The target was an XRE family transcriptional regulator from Bacillaceae. Its binding site lay mainly along two helical stretches, where leucines, an isoleucine and a neighbouring loop tryptophan offered a hydrophobic surface among charged and polar side chains.

Target sequence: MSINNFGRDIKALRTNRKIGSRELSRLIGKAETYISQLERGLIKKPDYDTAYDIVKHLGWDENKIEGILDKLYQIKSTERIAAEAAVANQNEARAAAIEEMWLQRQVDIDSDPVYLEKNRLTPDMINFESEWMQELIDKLEEQNEEIKMELSFNIEKNAKTFESVLNNLHSLLTSMRKDRKNFNFFVDLFKNDLSILSEESKDRILITIKEEVKKA

The starting design was a 68-residue minibinder: SRDMALAAFYNSDDDNHKTLRRMLNDDDGDIDPEDRAALLDLAYRLGLMVIQEQKGFSSVDEADAYVR

Co-folded model of the target and the binder:
């Protein structure tokens, strides 16, 4: 059975309002069989303007129609498609810029261990380093709001445990300015997708971490 | 649970939600059971949209996973 949530819901809504399928087709300026074909799944993907007119004639608040069509039926306006593409392009460009800057900094340091000493940081170079770090912090702060939403559901259940997590994370993050090895550790750990690890793999990693922390 | 989404729907002040509640309560007897089931499912999904907005989920599917 082909499940078309839009056609199914339109049939139920118009029938309850006692509007015939041919009548609704005429109201939206379509052939008299259009709504019947939509409800039976013969029309698989109505365009946004047509879907908007259908729902409008069924009495939905115009201020809510665009959101409902997008979120419940994945019928997107041209404006929403463009906005989502622009955000995706900005996120890709931002990620690429951050990666390029980080890789260039790493190459400079790793390829010449006396790089900073030999070239002696001028006031302009020091200012650039500070501005680059501030830009990275600003980008991390933007991403932090998204991470807070992902964590919020766990914090309510585990408040005391999560306070310890935040304190230890803060300690690691603040140390990265003073200890390049801590920065490399953080990056190497999280450039891997940890979400795909098996439970067995996660357990082994946690045991190793506990043992190494104990030695410190 | 499904009850969280339905409660969000029934407690909503949204005019479209109020209209749908009237449709569900105004059963004149000849409403096709398939159409009534569709309206009940729509009510559930509208409740998920309320939960999505309240909790800041990026999609209705995430809200659905949360309540289940």
């Amino acid at each position: 059975m082909s499940i078309n949530n839009f056609g199914r819901d339109i049939k139920a809504l118009r029938t309850n309002r006692k509007i015939g399928s041919r009548e609704l087709s005429r109201l939206i300026g379509k052939a008299e069989t259009y709504i019947s074909q939509l409800e039976r799944g013969l029309i698989k993907k109505p365009d946004y303007d047509t879907a908007y007119d259908i729902v409008k004639h069924l009495g939905w608040d115009e201020n809510k129609i665009e959101g409902i069509l997008d979120k419940l039926y994945q019928i997107k306006s041209t404006e929403r498609i463009a906005a989502e593409a622009a955000v995706a392009n900005q996120n890709e460009a931002r990620a690429a810029a951050i990666e390029e800057m980080w890789l260039q900094r790493q190459v400079d340091i790793d390829s010449d261990p006396v790089y900073l000493e030999k070239n002696r940081l001028t006031p302009d170079m020091i200012n650039f380093e500070s501005e680059w770090m501030q830009e990275l912090i600003d980008k991390l702060e933007e991403q932090n709001e998204e991470i807070k939403m992902e964590l919020s559901f766990n914090i309510e259940k585990n408040a005391k445990t999560f306070e310890s997590v935040l304190n230890n994370l803060h300690s690691l993050l603040t140390s990265m300015r003073k200890d390049r090895k801590n920065f490399n550790f953080f990056v190497d750990l999280f450039k891997n997708d940890l979400s795909i690890l098996s439970e067995e793999s996660k357990d082994r990693i946690l045991i190793t971490i506990k043992e190494e922390v104990k030695k410190a | 649970s499904r009850d969280m989404a339905l409660a969000a729907f029934y407690n909503s002040d949204d005019d479209n939600h109020k209209t749908l509640r009237r449709m569900l309560n105004d059963d004149d007897g000849d409403i096709d059971p398939e159409d009534r089931a569709a309206l009940l499912d729509l009510a559930y999904r509208l409740g998920l949209m309320v939960i999505q907005e309240q909790k800041g989920f990026s999609s209705v599917d995430e809200a659905d996973a949360y309540v289940r």

All structures and outcomes here were computed, so better and worse refer to predictions rather than measured affinities.

The binder's third helix supplied much of the starting interface. Its L39, L42, L46 and M49 covered a patch formed by target A12, L13, W60, I68 and L72, while its D41 and R45 made salt bridges with target R8 and D9. Each mutant was built on the running best and compared with it.

## Mutant 1: T19S, I31Q

With T19S and I31Q, the binder was predicted to hold the target more tightly. Binder I31, in a loop, had only grazed target N16. Glutamine packed against that residue and hydrogen-bonded to it, to target T15 and to the backbone of target A12. In helix 2, T19S gave up a faint contact with target R17. Matching an amide to a polar patch probably explained the gain, and both substitutions were carried forward.

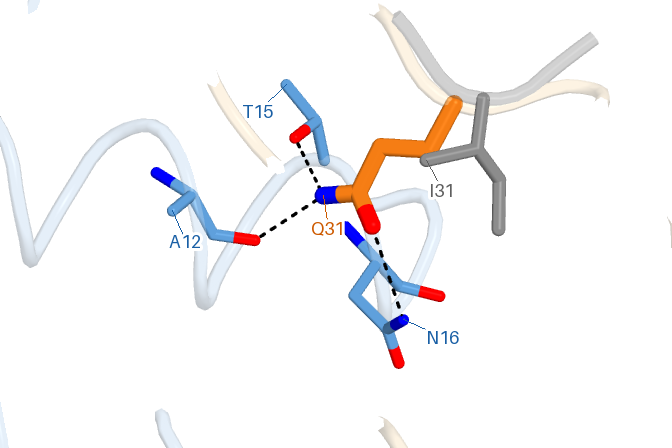
I31Q beside target A12, T15 and N16, with the old side chain gray, the new one orange and the target's residues blue. Dashes in these pictures mark polar contacts in a single prediction; the text follows the consensus of the predictions, so the two can differ.

## Mutant 2: R36L, F57Q, E62Y

In the R36L, F57Q and E62Y variant, predicted recognition of the target was poorer. R36L removed a light touch on target N16, binder position 57 stayed out of steady contact, and the new helix 4 tyrosine brushed target V87. The binder shifted, losing some packing on target K11, N16 and K71, though none of these peripheral substitutions was an obvious cause.

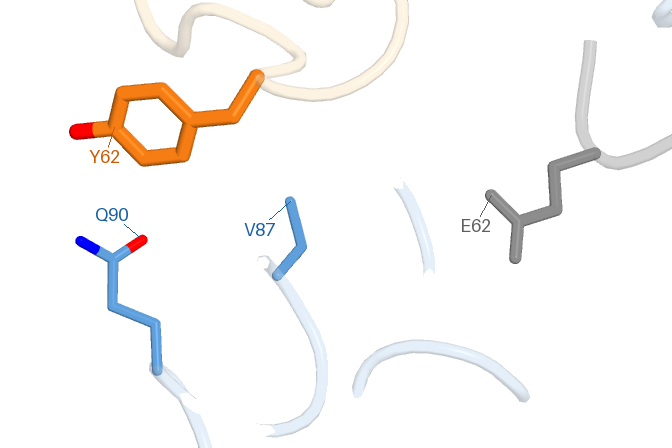
E62Y near target V87 and Q90, with the old binder laid onto the new pose.

## Mutant 3: Q31T, D35V, L42K

Taken as a whole, the Q31T, D35V and L42K variant was expected to bind far less tightly than the running best. No reliable placement emerged. Binder Q31 and D35 had both hydrogen-bonded to target T15, and binder L42 had rested on target L13 and W60. Losing the polar bonds or pushing a charge into the hydrophobic patch could each have hurt.

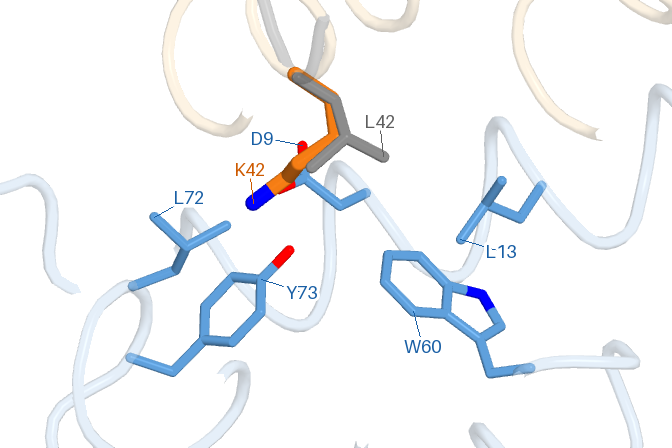
L42K laid onto the earlier pose, near target D9, L13, W60 and L72.

## Mutant 4: R45L, K55T

R45L with K55T was worth a look, because it severely impaired predicted binding. Both sat in helix 3, but binder K55 had no lasting contact, whereas R45 had paired with target D9 and leaned on target L72. The mutant's pose was uncertain. Leucine cannot form a salt bridge, making position 45 the likelier culprit.

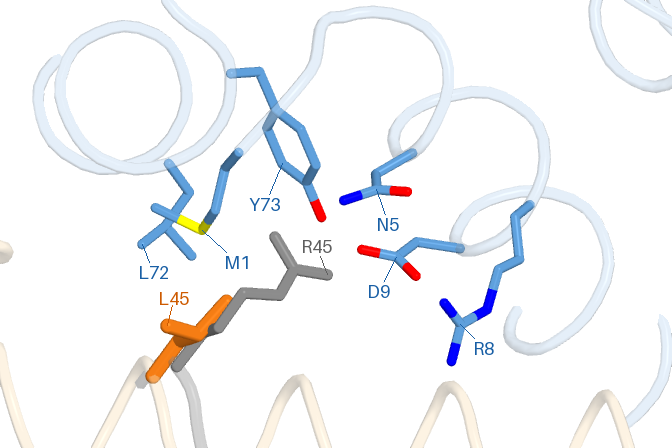
R45L among target residues including R8, D9 and L72.

## Mutant 5: L46K, G56K, E62S

With L46K, G56K and E62S, the binder was modelled as holding the target more loosely. Binder L46 had packed against target W60 and L72, but lysine only skimmed target I68 and L72, and binder L42 lost target W60 too. The other two positions had no steady contact before or after, suggesting that a charge suited this greasy surface poorly.

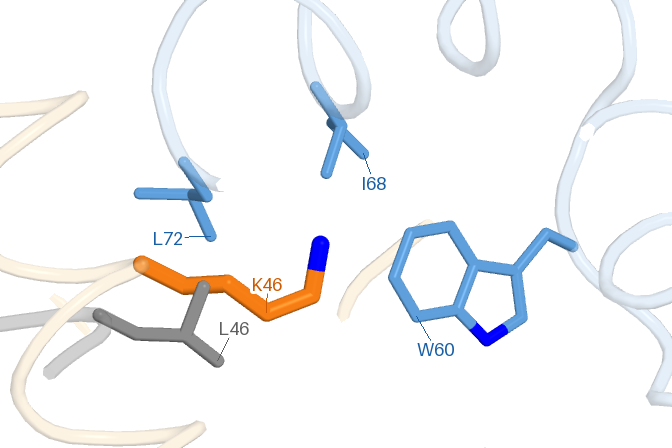
L46K beside target W60, I68 and L72.

## Mutant 6: D28E, L42Y

In the D28E and L42Y variant, computed recognition was poorer. The loop substitution lost a glancing contact with target K18. Tyrosine kept leucine's partners, target L13 and W60, and added target L72, yet binder Q31 lost its hydrogen bonds to target A12 and T15. The bulkier ring may have disturbed the fit nearby.

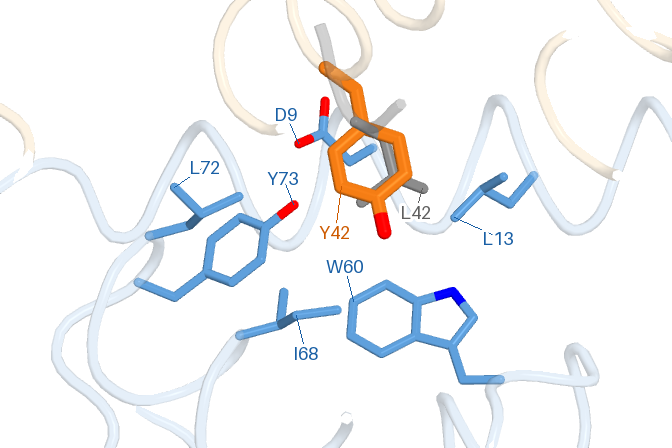
L42Y among target residues including L13, W60 and L72.

## Mutant 7: N16V, L46F, Q52E

Taken together, N16V, L46F and Q52E were predicted to tighten binding. In helix 2, valine traded a hydrogen bond to the backbone of target D61 for packing on target K64 and I68, while keeping target W60. In helix 3, phenylalanine reached target I68 as well as W60 and L72, and glutamate turned a marginal contact with target K71 into a salt bridge.

Binder L42 lost its contact with target W60, but fuller hydrophobic coverage, the new charge pair or both apparently outweighed that. All three substitutions entered the running best.

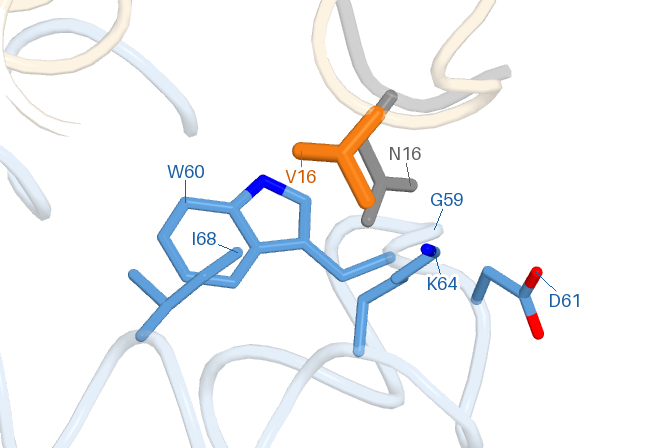
Binder N16V beside target W60, D61, K64 and I68.

## Mutant 8: A7D, R21Q, L40E

A7D, R21Q and L40E deserved attention, because they improved predicted binding. These positions, in helices 1, 2 and 3 respectively, made no consistent contact before or after, so the contacts did not explain the result. Each substitution made the binder more negative, which might have suited a site rich in lysine and arginine. All three were kept.

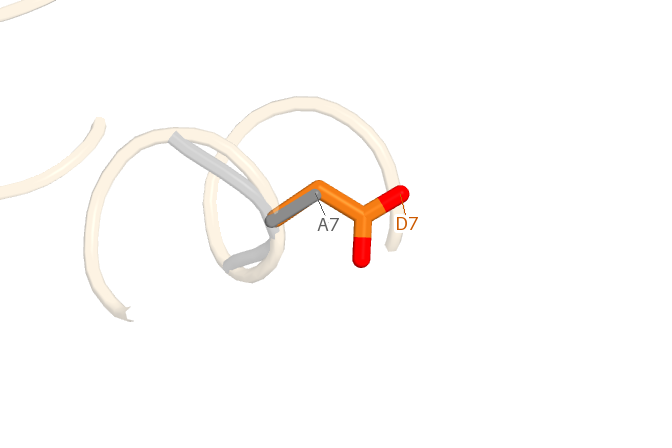
A7D, with no target residue close enough to be drawn.

## Mutant 9: V16L, V60I

On this binder, V16L and V60I loosened the predicted grip. Binder V16 had nestled against target W60, D61, K64 and I68, of which leucine retained only W60. In helix 4, V60I reduced packing on target K71 and L72 to light touches. Each substitution added just one carbon, so shape seemed to matter beyond hydrophobicity.

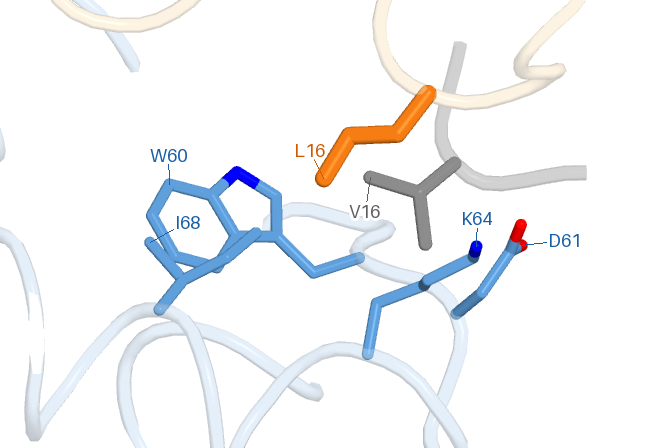
V16L beside target W60, D61, K64 and I68.

## Mutant 10: D14M, M23F, L39E

In the D14M, M23F and L39E variant, predicted recognition was far poorer, with no dependable pose. Binder D14 had formed a salt bridge with target K64, while binder M23 and L39 had both lain against target L13 and N16. Burying glutamate there would plausibly be costly, although the lost charge pair and the rigid new ring could also have contributed.

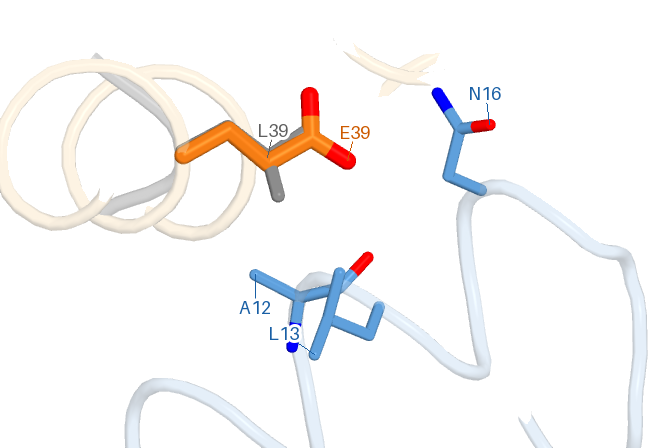
L39E laid onto the earlier pose, near target A12, L13 and N16.

## Mutant 11: M23T, L39K

Taken as a pair, M23T and L39K were expected to weaken binding greatly. Both positions let go of target L13, and the binder moved. Threonine now lay against target G59 and W60, lysine hydrogen-bonded to target N16, and binder D14 lost its salt bridge with target K64. The new contacts seemed a poor exchange for nonpolar cover over the target's leucine.

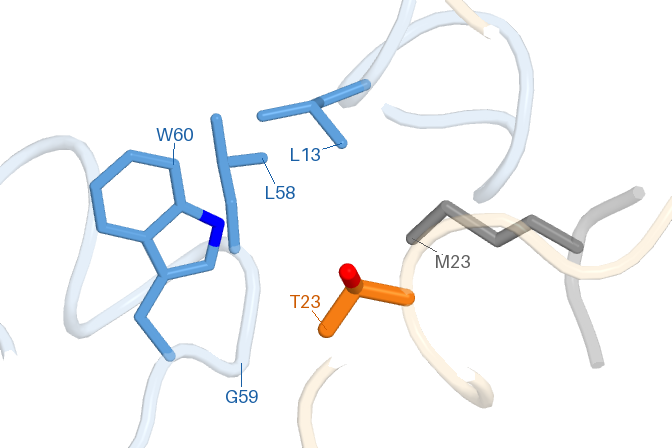
M23T near target L13, G59 and W60, with the old binder laid onto the new pose.

## Mutant 12: R45I, M49V, E52F

R45I, M49V and E52F merited a look, because they sharply reduced predicted binding. The mutant could not be placed with confidence. These helix 3 substitutions removed the charges that had paired with target D9 and K71, and shortened the side chain spanning target I68, K71 and L72. Any of those losses could have mattered.

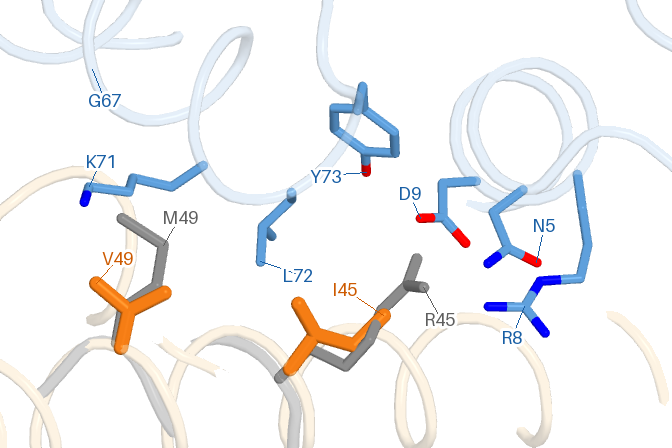
R45I and M49V laid onto the earlier pose, near target R8, D9, K71 and L72.

## Mutant 13: D30I, D35L, R45A

With D30I, D35L and R45A, the binder was predicted to hold on far more loosely. D30I exchanged a salt bridge with target K18 for packing on target N16. D35L still touched target T15 but lost the hydrogen bond, and R45A kept target L72 but lost D9. The pose shifted too, suggesting that nonpolar contact could not replace the pairings that had positioned the binder.

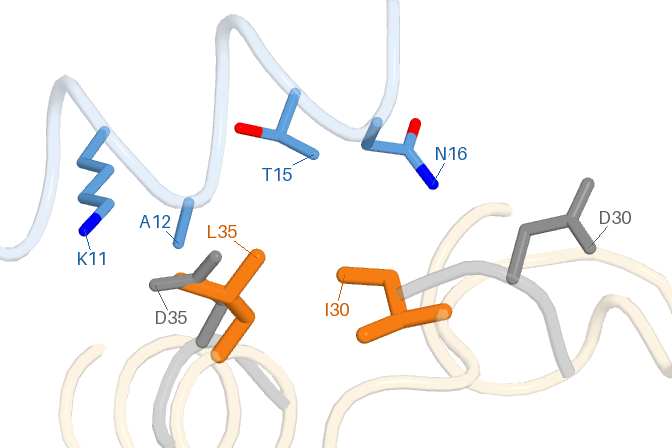
D35L and D30I near target K11, A12, T15 and N16, with the old binder laid onto the new pose.

## Mutant 14: L42F, S58T

In the L42F and S58T variant, modelled recognition was much poorer. Binder loop position 58 grazed target K71 either way. Phenylalanine, however, left target L13 for D9, W60 and L72, and in the altered pose binder V16 lost target D61, K64 and I68. As with tyrosine, a ring at position 42 appeared to cost contacts elsewhere.

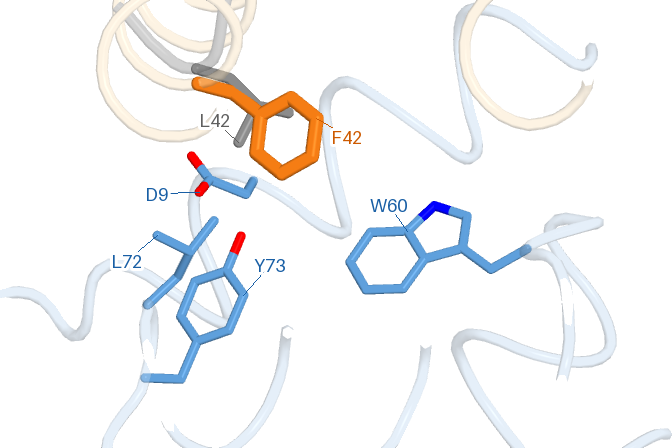
L42F near target D9, W60, L72 and Y73, with the old binder laid onto the new pose.

## Mutant 15: D14E, D41A, R45M

Taken as a whole, the D14E, D41A and R45M variant was expected to bind far less tightly than the running best. D14E preserved the salt bridge with target K64, but the others removed the bridges with target R8 and D9. Methionine packed against target M1 and L72, so the missing charge pairs were a likely explanation.

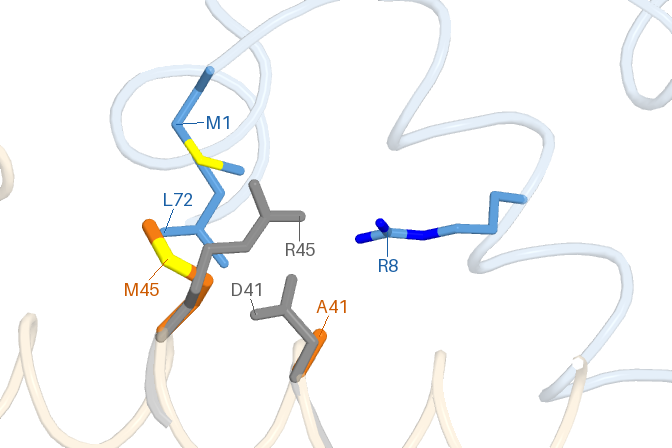
R45M and D41A near target M1, R8 and L72, with the old binder laid onto the new pose.

## Mutant 16: V16N, Q31E, E34D

V16N, Q31E and E34D were worth examining, because they impaired predicted binding. Asparagine regained its bond to the backbone of target D61 but surrendered target K64 and I68. Q31E lost the hydrogen bonds to target A12, T15 and N16, perhaps because a carboxylate cannot donate them as an amide can. Binder position 34 had no stable contact either way.

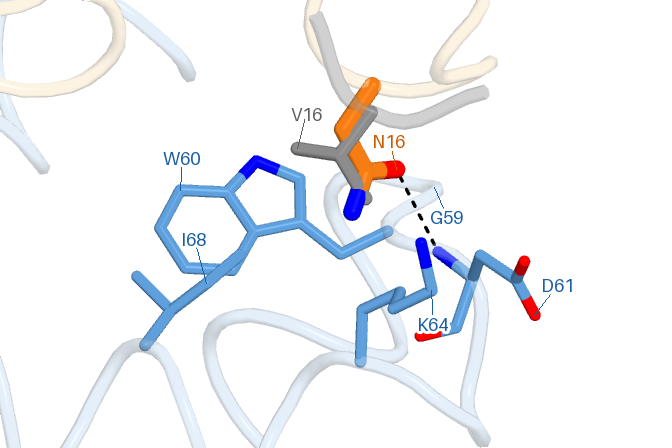
V16N beside target W60, D61, K64 and I68.

## Mutant 17: M23Y, E52N

On this binder, M23Y and E52N made predicted binding far looser. Tyrosine hydrogen-bonded to target R17 but lacked methionine's packing on target L13. The shorter, neutral asparagine lost the salt bridge with target K71, and binder D28 also lost its bridge with target K18. Either substitution could have been responsible.

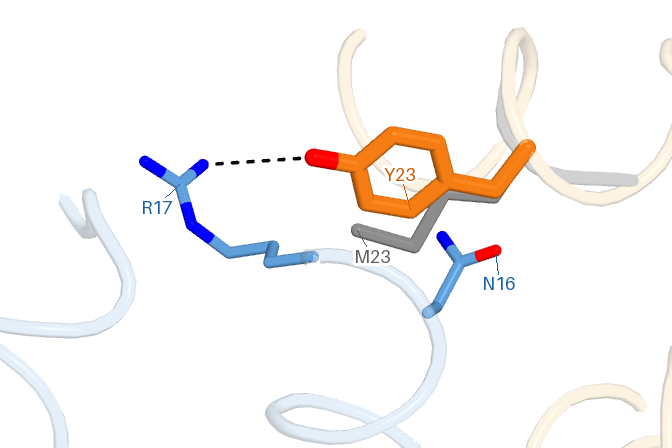
M23Y beside target N16 and R17.

## What the predictions favored

The overall best was mutant 8, predicted to bind far better than the start. It carried A7D, N16V, T19S, R21Q, I31Q, L40E, L46F and Q52E.

Final sequence: SRDMALDAFYNSDDDVHKSLQRMLNDDDGDQDPEDRAALEDLAYRFGLMVIEEQKGFSSVDEADAYVR

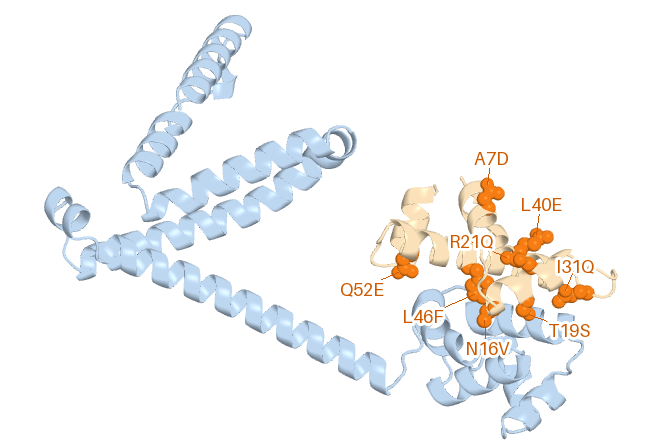
The final complex, with the target pale blue, the binder pale orange and the side chains that differ from the start as orange spheres.

Every mutant combined substitutions, so preferences at single positions remained inferences. At the centre, the predictions favored hydrophobic side chains of a fitting shape: binder M23, L39 and L42 over target L13, and binder V16, F46, M49 and V60 across the patch of target W60, I68 and L72. Around that centre they favored matched polar partners. Binder Q31 and D35 supplied hydrogen bonds around target T15, while binder R45 paired with target D9. Acidic side chains met the target's positive charges, with binder D14 facing target K64, D28 and D30 facing K18, D41 facing R8, and E52 facing K71.

The predictions argued against charges at binder positions 39, 42 and 46, aromatic rings at 23 and 42, and enlarging the valines at 16 and 60 together. They also disfavored trading polar pairings for nonpolar contact, most consistently at binder R45, where every mutant lacking the arginine fared far worse. What they favored for this target was a snug hydrophobic core with its rim of hydrogen bonds and salt bridges intact.